# Mutations at the interface of a nanobody with a cofactor biosynthesis protein

An arginine on one strand of the target offered the binder its backbone as a hydrogen-bonding partner. Beyond it, the site continued through a short helix to a loop containing proline and histidine. The target was a dinitrogenase iron-molybdenum cofactor biosynthesis domain-containing protein from Pseudomonadota, and the binder was a 119-residue nanobody.

Target sequence: MRIAVASQNFRTVTPHAGKTRRFLIFEVATGAPAREAGRLDLPKELSIHEFRGEGPHPLDEVEAVIAGSAGEGFVRRMAARGIRAVATAETDPAEAAAALAAGRLRPAAPHDHDDEDGCCH

Starting nanobody: EVQLVESGGGLVKPGGSLRLSCAASGFTVSRTIMFWFRQAPGKEREFVSAINKYHETNYADSVKGRFTISRDNAKNSLYLQMNSLRAEDTAVYYCVTAINEGLDIIFYWGQGTLVTVSS

Co-folded model of the target and the binder:
Amino acid sequence: MRIAVASQNFRTVTPHAGKTRRFLIFEVATGAPAREAGRLDLPKELSIHEFRGEGPHPLDEVEAVIAGSAGEGFVRRMAARGIRAVATAETDPAEAAAALAAGRLRPAAPHDHDDEDGCCH
Amino acid sequence: EVQLVESGGGLVKPGGSLRLSCAASGFTVSRTIMFWFRQAPGKEREFVSAINKYHETNYADSVKGRFTISRDNAKNSLYLQMNSLRAEDTAVYYCVTAINEGLDIIFYWGQGTLVTVSS
């Protein structure tokens, strides 16, 4: 199971998925620790905010994207690509990825700030 | 060493055609996602087309039906067939790929080839 975690600094979960172009990629077997498999720093032109359409994108190989928050526009764009977008209060990217794979990741507090940051729909 | 070298740009009249080529070395084109991007004078770079290892393709709305991305695995090369060219297609065209180097996914950009569409 491949999981992307929005992480602007490549160390902690970024609070807002729509603005970040940086992701840690984890490979996770259910019940195992997440293994870091890549670091993705998307060019601006390939950010989900800029990139429209259904065709190939560097994130298409993941099953889910985790962030501290995710607006409805981002969730819809990810869902259109077959990717589950998940918000979490967890700040450790590897722990967040492992928890999601185990079905135990707790959602972030009900707090959507997507429109405040100018993030995509 | 990863290298991308674009060619085939030039001057063409509106309604004309050009075929861009991108010769790749240091990696296998058929195993990566490949892109064409362009940058018109005074504008930001924009997405043109993509092809992945499964031969799935995507096009910017502005070029759909006019441009066709393809690759030749034997020549390790990427192509962009551009038909029905318009003045707005005038730009430097870049070949782009993403490669895993250790834990980093690195984007490589070619130097670009200039396409000028003018009367």

All structures and binding outcomes were computed, and none was measured. Numbering is sequential along each chain and follows no antibody scheme.

Initially, the binder's CDR3 loop lay along target R39, its framework met the helix at target K44 to L46, and CDR1 and CDR2 covered the region around target P56. Each candidate carried mutations in the binder and was compared with the parent sequence, the best design up to that point.

## T to I at position 57 and I to Y at position 105

Following these mutations, predicted binding was reduced. Binder T57 had only grazed the target, whereas I105 had packed against target R39 and L40 and formed a backbone hydrogen bond with R39. The candidate could not be placed reliably, leaving the cause unresolved.

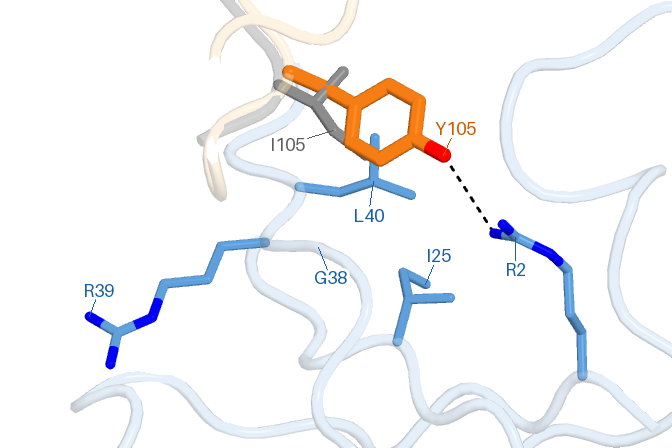
I to Y at position 105 is shown with the old side chain gray, the new one orange, and target residues including R2, R39 and L40 blue. These views use one predicted model apiece and draw its polar contacts as dashes; only those that persist from model to model count as bonds in the text.

## I to L at position 99 and I to Y at position 105

Given this pair, the candidate was expected to fall short of the parent sequence. Binder I99 had made no stable contact, and the new binding geometry was uncertain. Tyrosine was common to both candidates so far, but neither tested it alone.

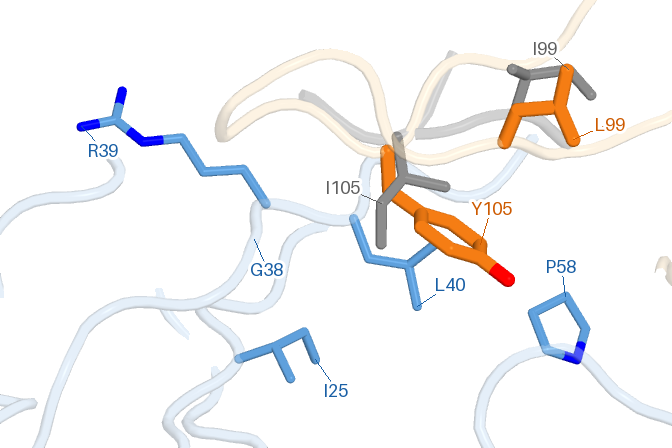
I to L at position 99 and I to Y at position 105 are shown with target R39, L40 and P58.

## L to G at position 103 and I to M at position 105

Modelled binding dropped sharply with these mutations. Both original residues had hydrogen-bonded to the backbone of target R39. Glycine removes packing and adds flexibility, which may have loosened this pairing, although no dependable complex was obtained.

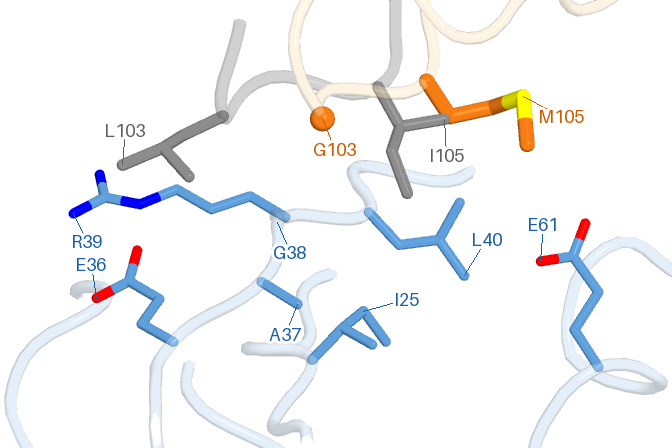
L to G at position 103 and I to M at position 105 are shown along target E36 to L40.

## I to F at position 33 and N to A at position 58

Benchmarked against the parent sequence, this candidate ranked far higher for predicted binding. In CDR1, F33 retained contact with target P56 and H57 and added P58, plausibly because aromatic rings pack well against proline. In CDR2, the smaller A58 still lay against target G55 and P56.

Elsewhere, binder F47 reached target L46 and binder L103 reached target A37, while the salt bridge from binder K53 to target E61 disappeared. Both mutations were carried forward, their separate contributions unknown.

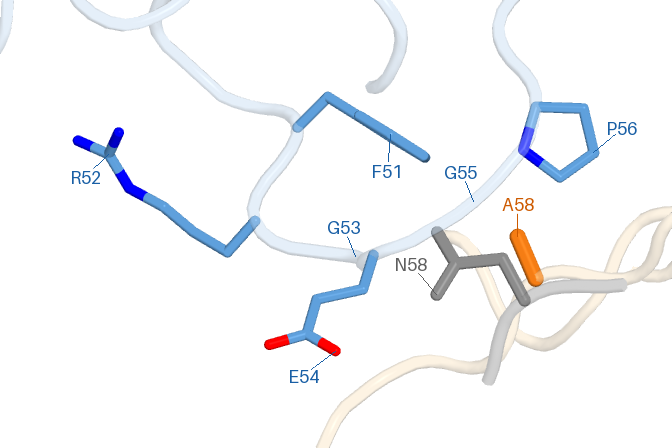
N to A at position 58 is shown beside target F51 to P56.

## F to D at position 107

In the model, aspartate at this CDR3 position left the nanobody far worse at binding. Binder F107 had rested on target L42, P43 and L46. No reliable pose emerged, but a short, charged side chain was probably ill suited to that nonpolar patch.

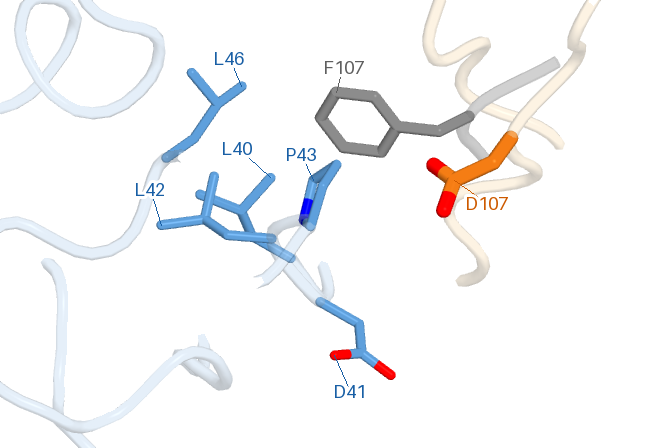
F to D at position 107 is superimposed on the parent's pose, near target L42, P43 and L46.

## D to H at position 104

Following this CDR3 mutation, predicted binding was essentially unaltered. Histidine packed against target R39, which aspartate had only brushed. The added contact brought no evident benefit, and binder D104 was retained.

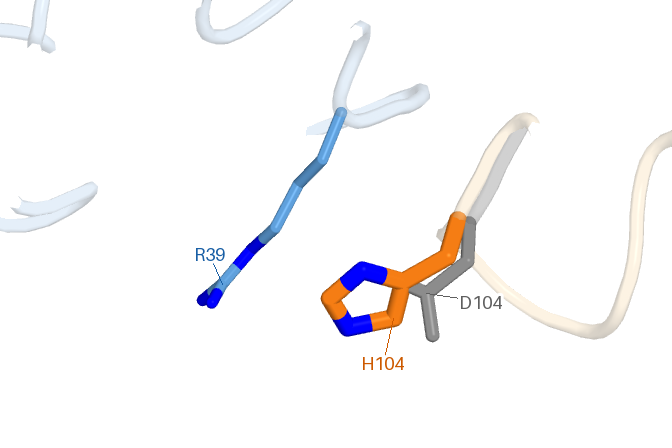
D to H at position 104 is shown beside target R39.

## F to N at position 35 and Y to H at position 59

With these mutations, the candidate was expected to fall far short of the parent sequence. Binder F35 had packed against target L46 and P58, while binder Y59 was peripheral. Lost hydrophobic packing seemed the likelier cause, though the new complex was too uncertain to confirm it.

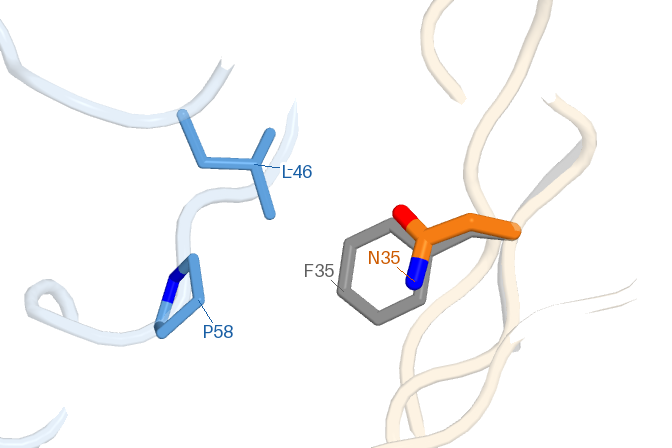
F to N at position 35 is shown with target L46 and P58.

## A to L at position 98

Computed binding rose with leucine at this CDR3 position. Alanine had made no persistent contact, whereas leucine reached target P58, presumably filling unused nonpolar space. Binder I105 also gained target G38, and binder F107 lost target L40. The mutation entered the parent sequence.

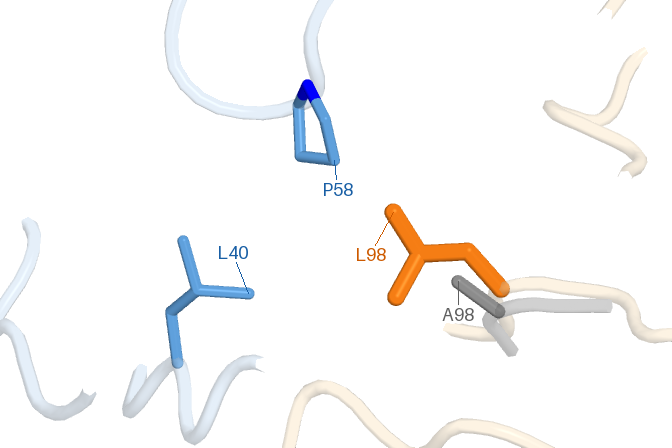
A to L at position 98 is shown with target L40 and P58.

## N to Q at position 100 and I to Y at position 105

Against the parent sequence, this candidate ranked higher for predicted binding. Binder N100 had lacked a stable contact, but the longer glutamine hydrogen-bonded to the backbone of target A37. Tyrosine preserved isoleucine's backbone bond and its packing along target G38 to L40, and added a hydrogen bond to target R2. Binder L98 also gained target L40.

Both mutations were kept. The same tyrosine had appeared in two lower-ranked candidates, suggesting that the accompanying mutations or the changed parent mattered.

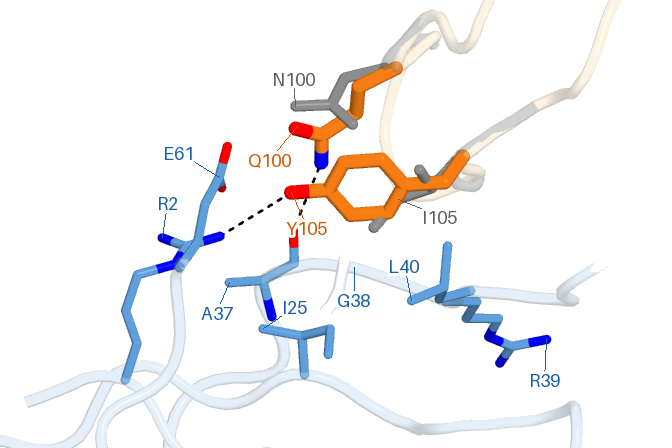
N to Q at position 100 and I to Y at position 105 are shown with target R2 and A37 to L40.

## F to V at position 35 and Y to Q at position 105

In the model, this pair appeared to leave the nanobody worse at binding. The shorter valine lost contact with target L46. Glutamine kept the backbone bond to target R39 but lost R2 and G38. Either mutation could have been responsible.

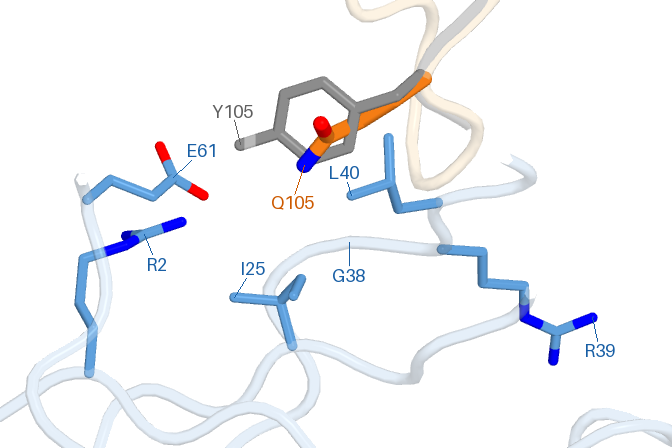
Y to Q at position 105 is shown with target R2 and G38 to L40.

## F to I at position 33 and Y to I at position 105

Following these reversions, predicted binding was reduced. Binder position 33 no longer reached target P58, the hydrogen bond to target R2 vanished, and binder L98 lost target L40. The reach of one or both aromatic residues apparently mattered.

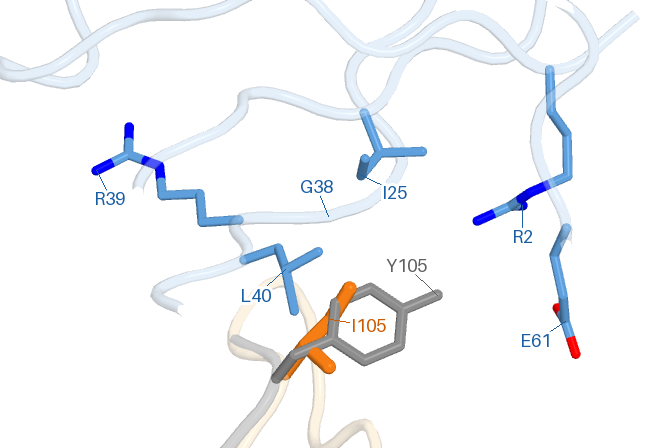
Y to I at position 105 is shown with target R2 and G38 to L40.

## F to W at position 107

Given tryptophan here, the candidate was expected to roughly equal the parent sequence. The larger ring kept the existing packing, reached target P58 and hydrogen-bonded to the backbone of target D41. However, binder Y105 lost its bond to target R2, and binder W109 lost target P43. Gains and losses may have cancelled, and phenylalanine stayed.

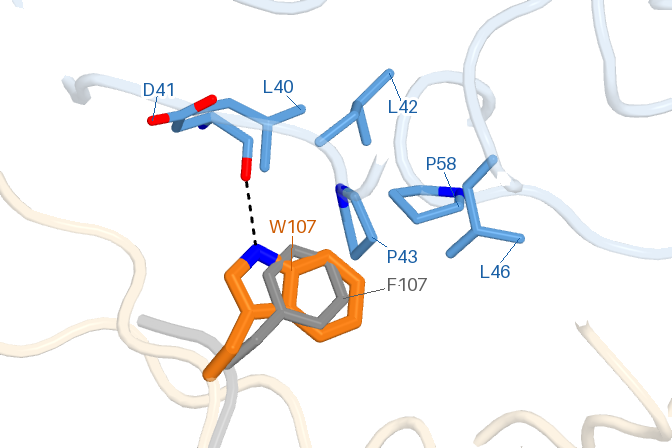
F to W at position 107 is shown with target D41, L42, P43, L46 and P58.

## A to N at position 58 and Q to S at position 100

Modelled binding dropped steeply with this pair. Serine lost the hydrogen bond to target A37, and binder L103 lost target E36. Yet asparagine touched more of the target loop and hydrogen-bonded to its backbone at E54 and P56. The contacts alone did not explain so large a decline.

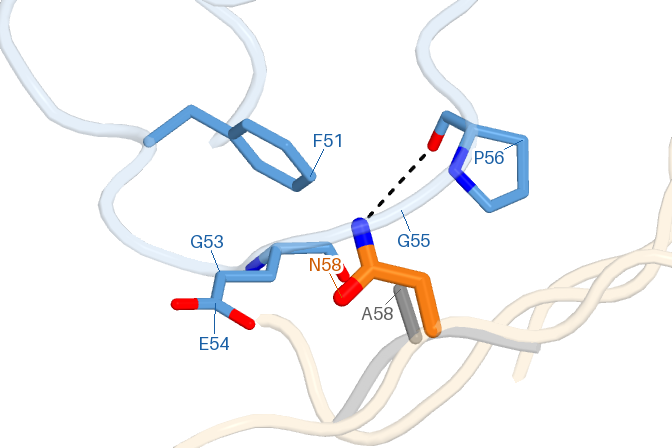
A to N at position 58 is shown with target F51 and G53 to P56.

## F to L at position 107

Compared with the parent sequence, the leucine candidate ranked lower for predicted binding. It kept target P43 but lost L42 and L46, and binder W109 also lost target P43. Hydrophobicity without the breadth of a ring seemed insufficient.

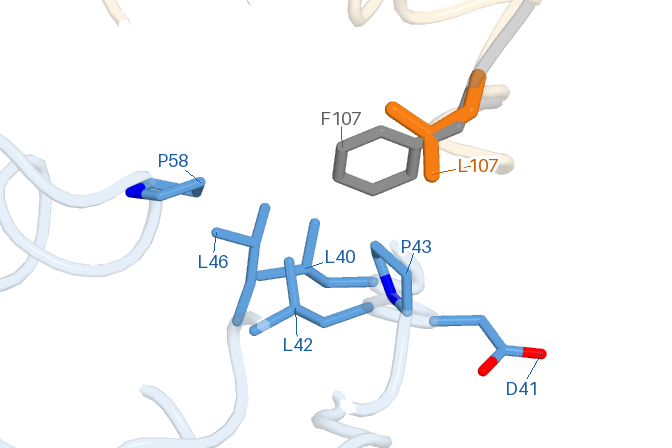
F to L at position 107 is shown with target L42, P43 and L46.

## F to Y at position 33 and E to L at position 56

In the model, these mutations left the nanobody a poorer binder. Tyrosine kept phenylalanine's packing and added a hydrogen bond to the backbone of target H57, while leucine touched target P56 as glutamate had. Nothing in these contacts accounted for the loss.

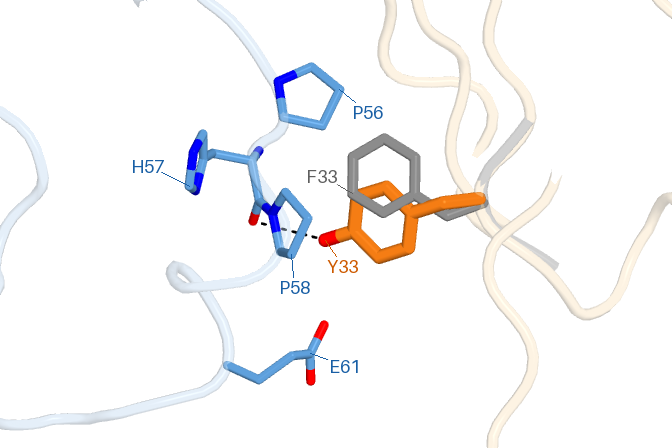
F to Y at position 33 is shown with target P56, H57, P58 and E61.

## Y to S at position 59

Following this CDR2 mutation, computed binding was about the same. Both side chains merely skimmed target G53 and E54, suggesting that the ring contributed little. The parent sequence was kept.

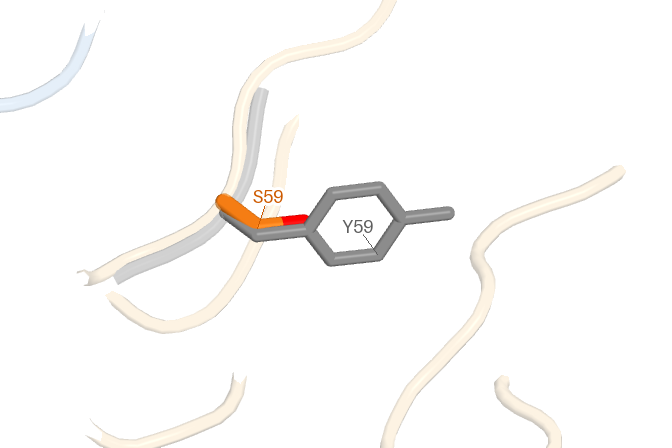
Y to S at position 59 is shown, with no target residue near enough to draw.

## Y to D at position 105

Given aspartate here, the candidate was expected to bind less well than the parent sequence. The backbone bond to target R39 survived, but the bond to target R2 and packing against G38 did not. This single mutation isolated a preference for tyrosine over aspartate, which was perhaps too short to exploit its charge complementarity with R2.

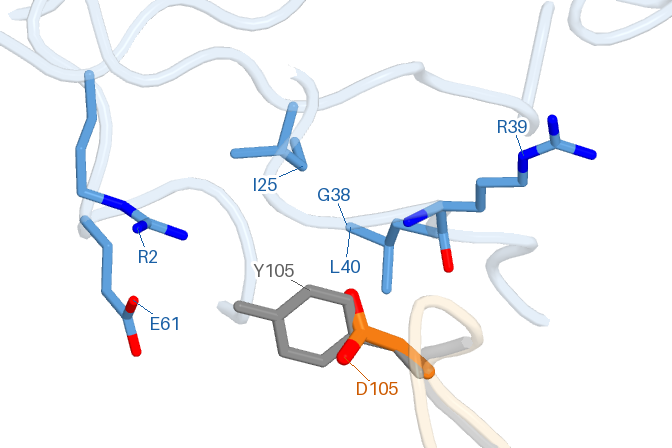
Y to D at position 105 is shown with target R2 and G38 to L40.

## L to H at position 103 and Y to K at position 105

Predicted binding fell sharply with these mutations. Histidine exchanged packing against target E36 and A37 for a hydrogen bond to the E36 backbone. Lysine formed a salt bridge with target E61, but lost target G38 and replaced the bond to target R2 with a nearby like charge. Repulsion and lost packing probably outweighed the new polar contacts.

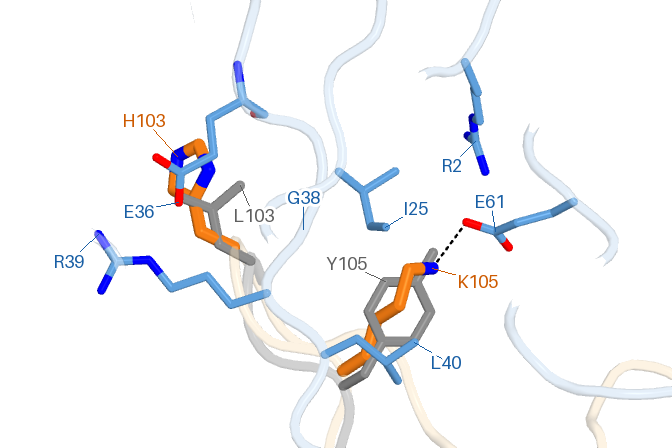
L to H at position 103 and Y to K at position 105 are shown with target R2, E36, R39 and E61.

## E to D at position 56 and F to N at position 107

Benchmarked against the parent sequence, this candidate ranked lower for predicted binding. Aspartate maintained contact with target P56. Asparagine hydrogen-bonded to the backbone of target D41 but gave up L42 and L46. Although binder F37 gained target P43, binder L98 lost target L40 and binder Y105 lost target R2 and G38, suggesting a wider loosening of CDR3.

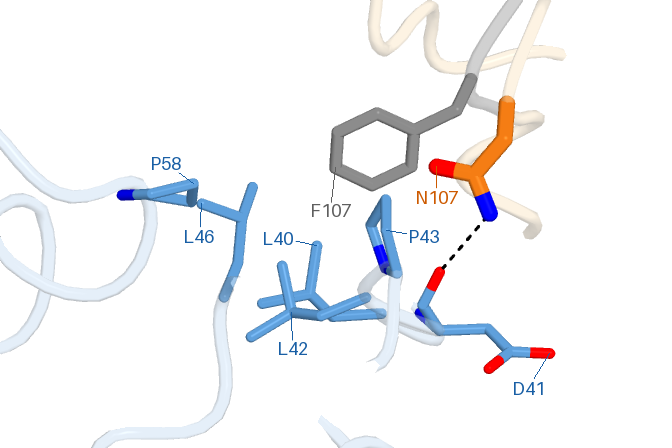
F to N at position 107 is shown with target D41, L42, P43 and L46.

## The resulting design and the preferences of the target

The best design combined binder F33, A58, L98, Q100 and Y105, and ranked far above the start for predicted binding.

Final sequence: EVQLVESGGGLVKPGGSLRLSCAASGFTVSRTFMFWFRQAPGKEREFVSAINKYHETAYADSVKGRFTISRDNAKNSLYLQMNSLRAEDTAVYYCVTLIQEGLDYIFYWGQGTLVTVSS

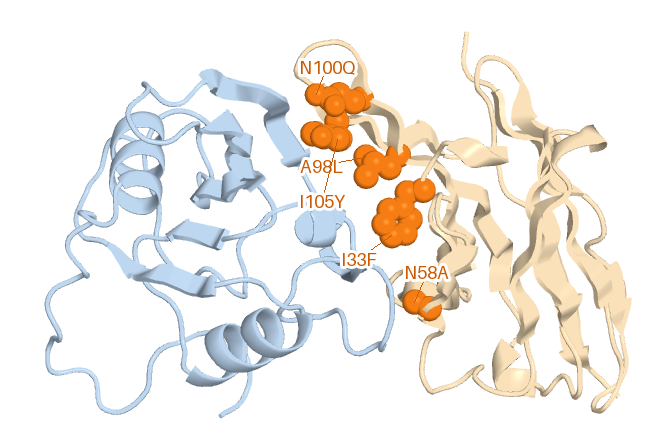
The whole complex is shown with the target pale blue, the binder pale orange, and side chains that differ from the start as orange spheres.

The predictions favored a CDR3 that paired with the backbone of target R39 through binder L103 and Y105, with the tyrosine also reaching target R2 and binder Q100 reaching target A37. They favored an aromatic residue, F or W, at binder position 107 over target L42, P43 and L46, and leucine at position 98 against target L40 and P58. Phenylalanines at binder positions 33 and 35 and a small alanine at 58 completed the preferred surface, although these, like Q100 and L103, were tested only in paired mutations. Binder positions 59 and 104 tolerated the single mutations tried.

The predictions disfavored smaller or polar replacements for the binder's phenylalanines, glycine or histidine at position 103 in the pairs tested, and charged residues at 105. Added hydrogen bonds did not reliably help, and the candidate that improved while gaining them had also kept its nonpolar packing.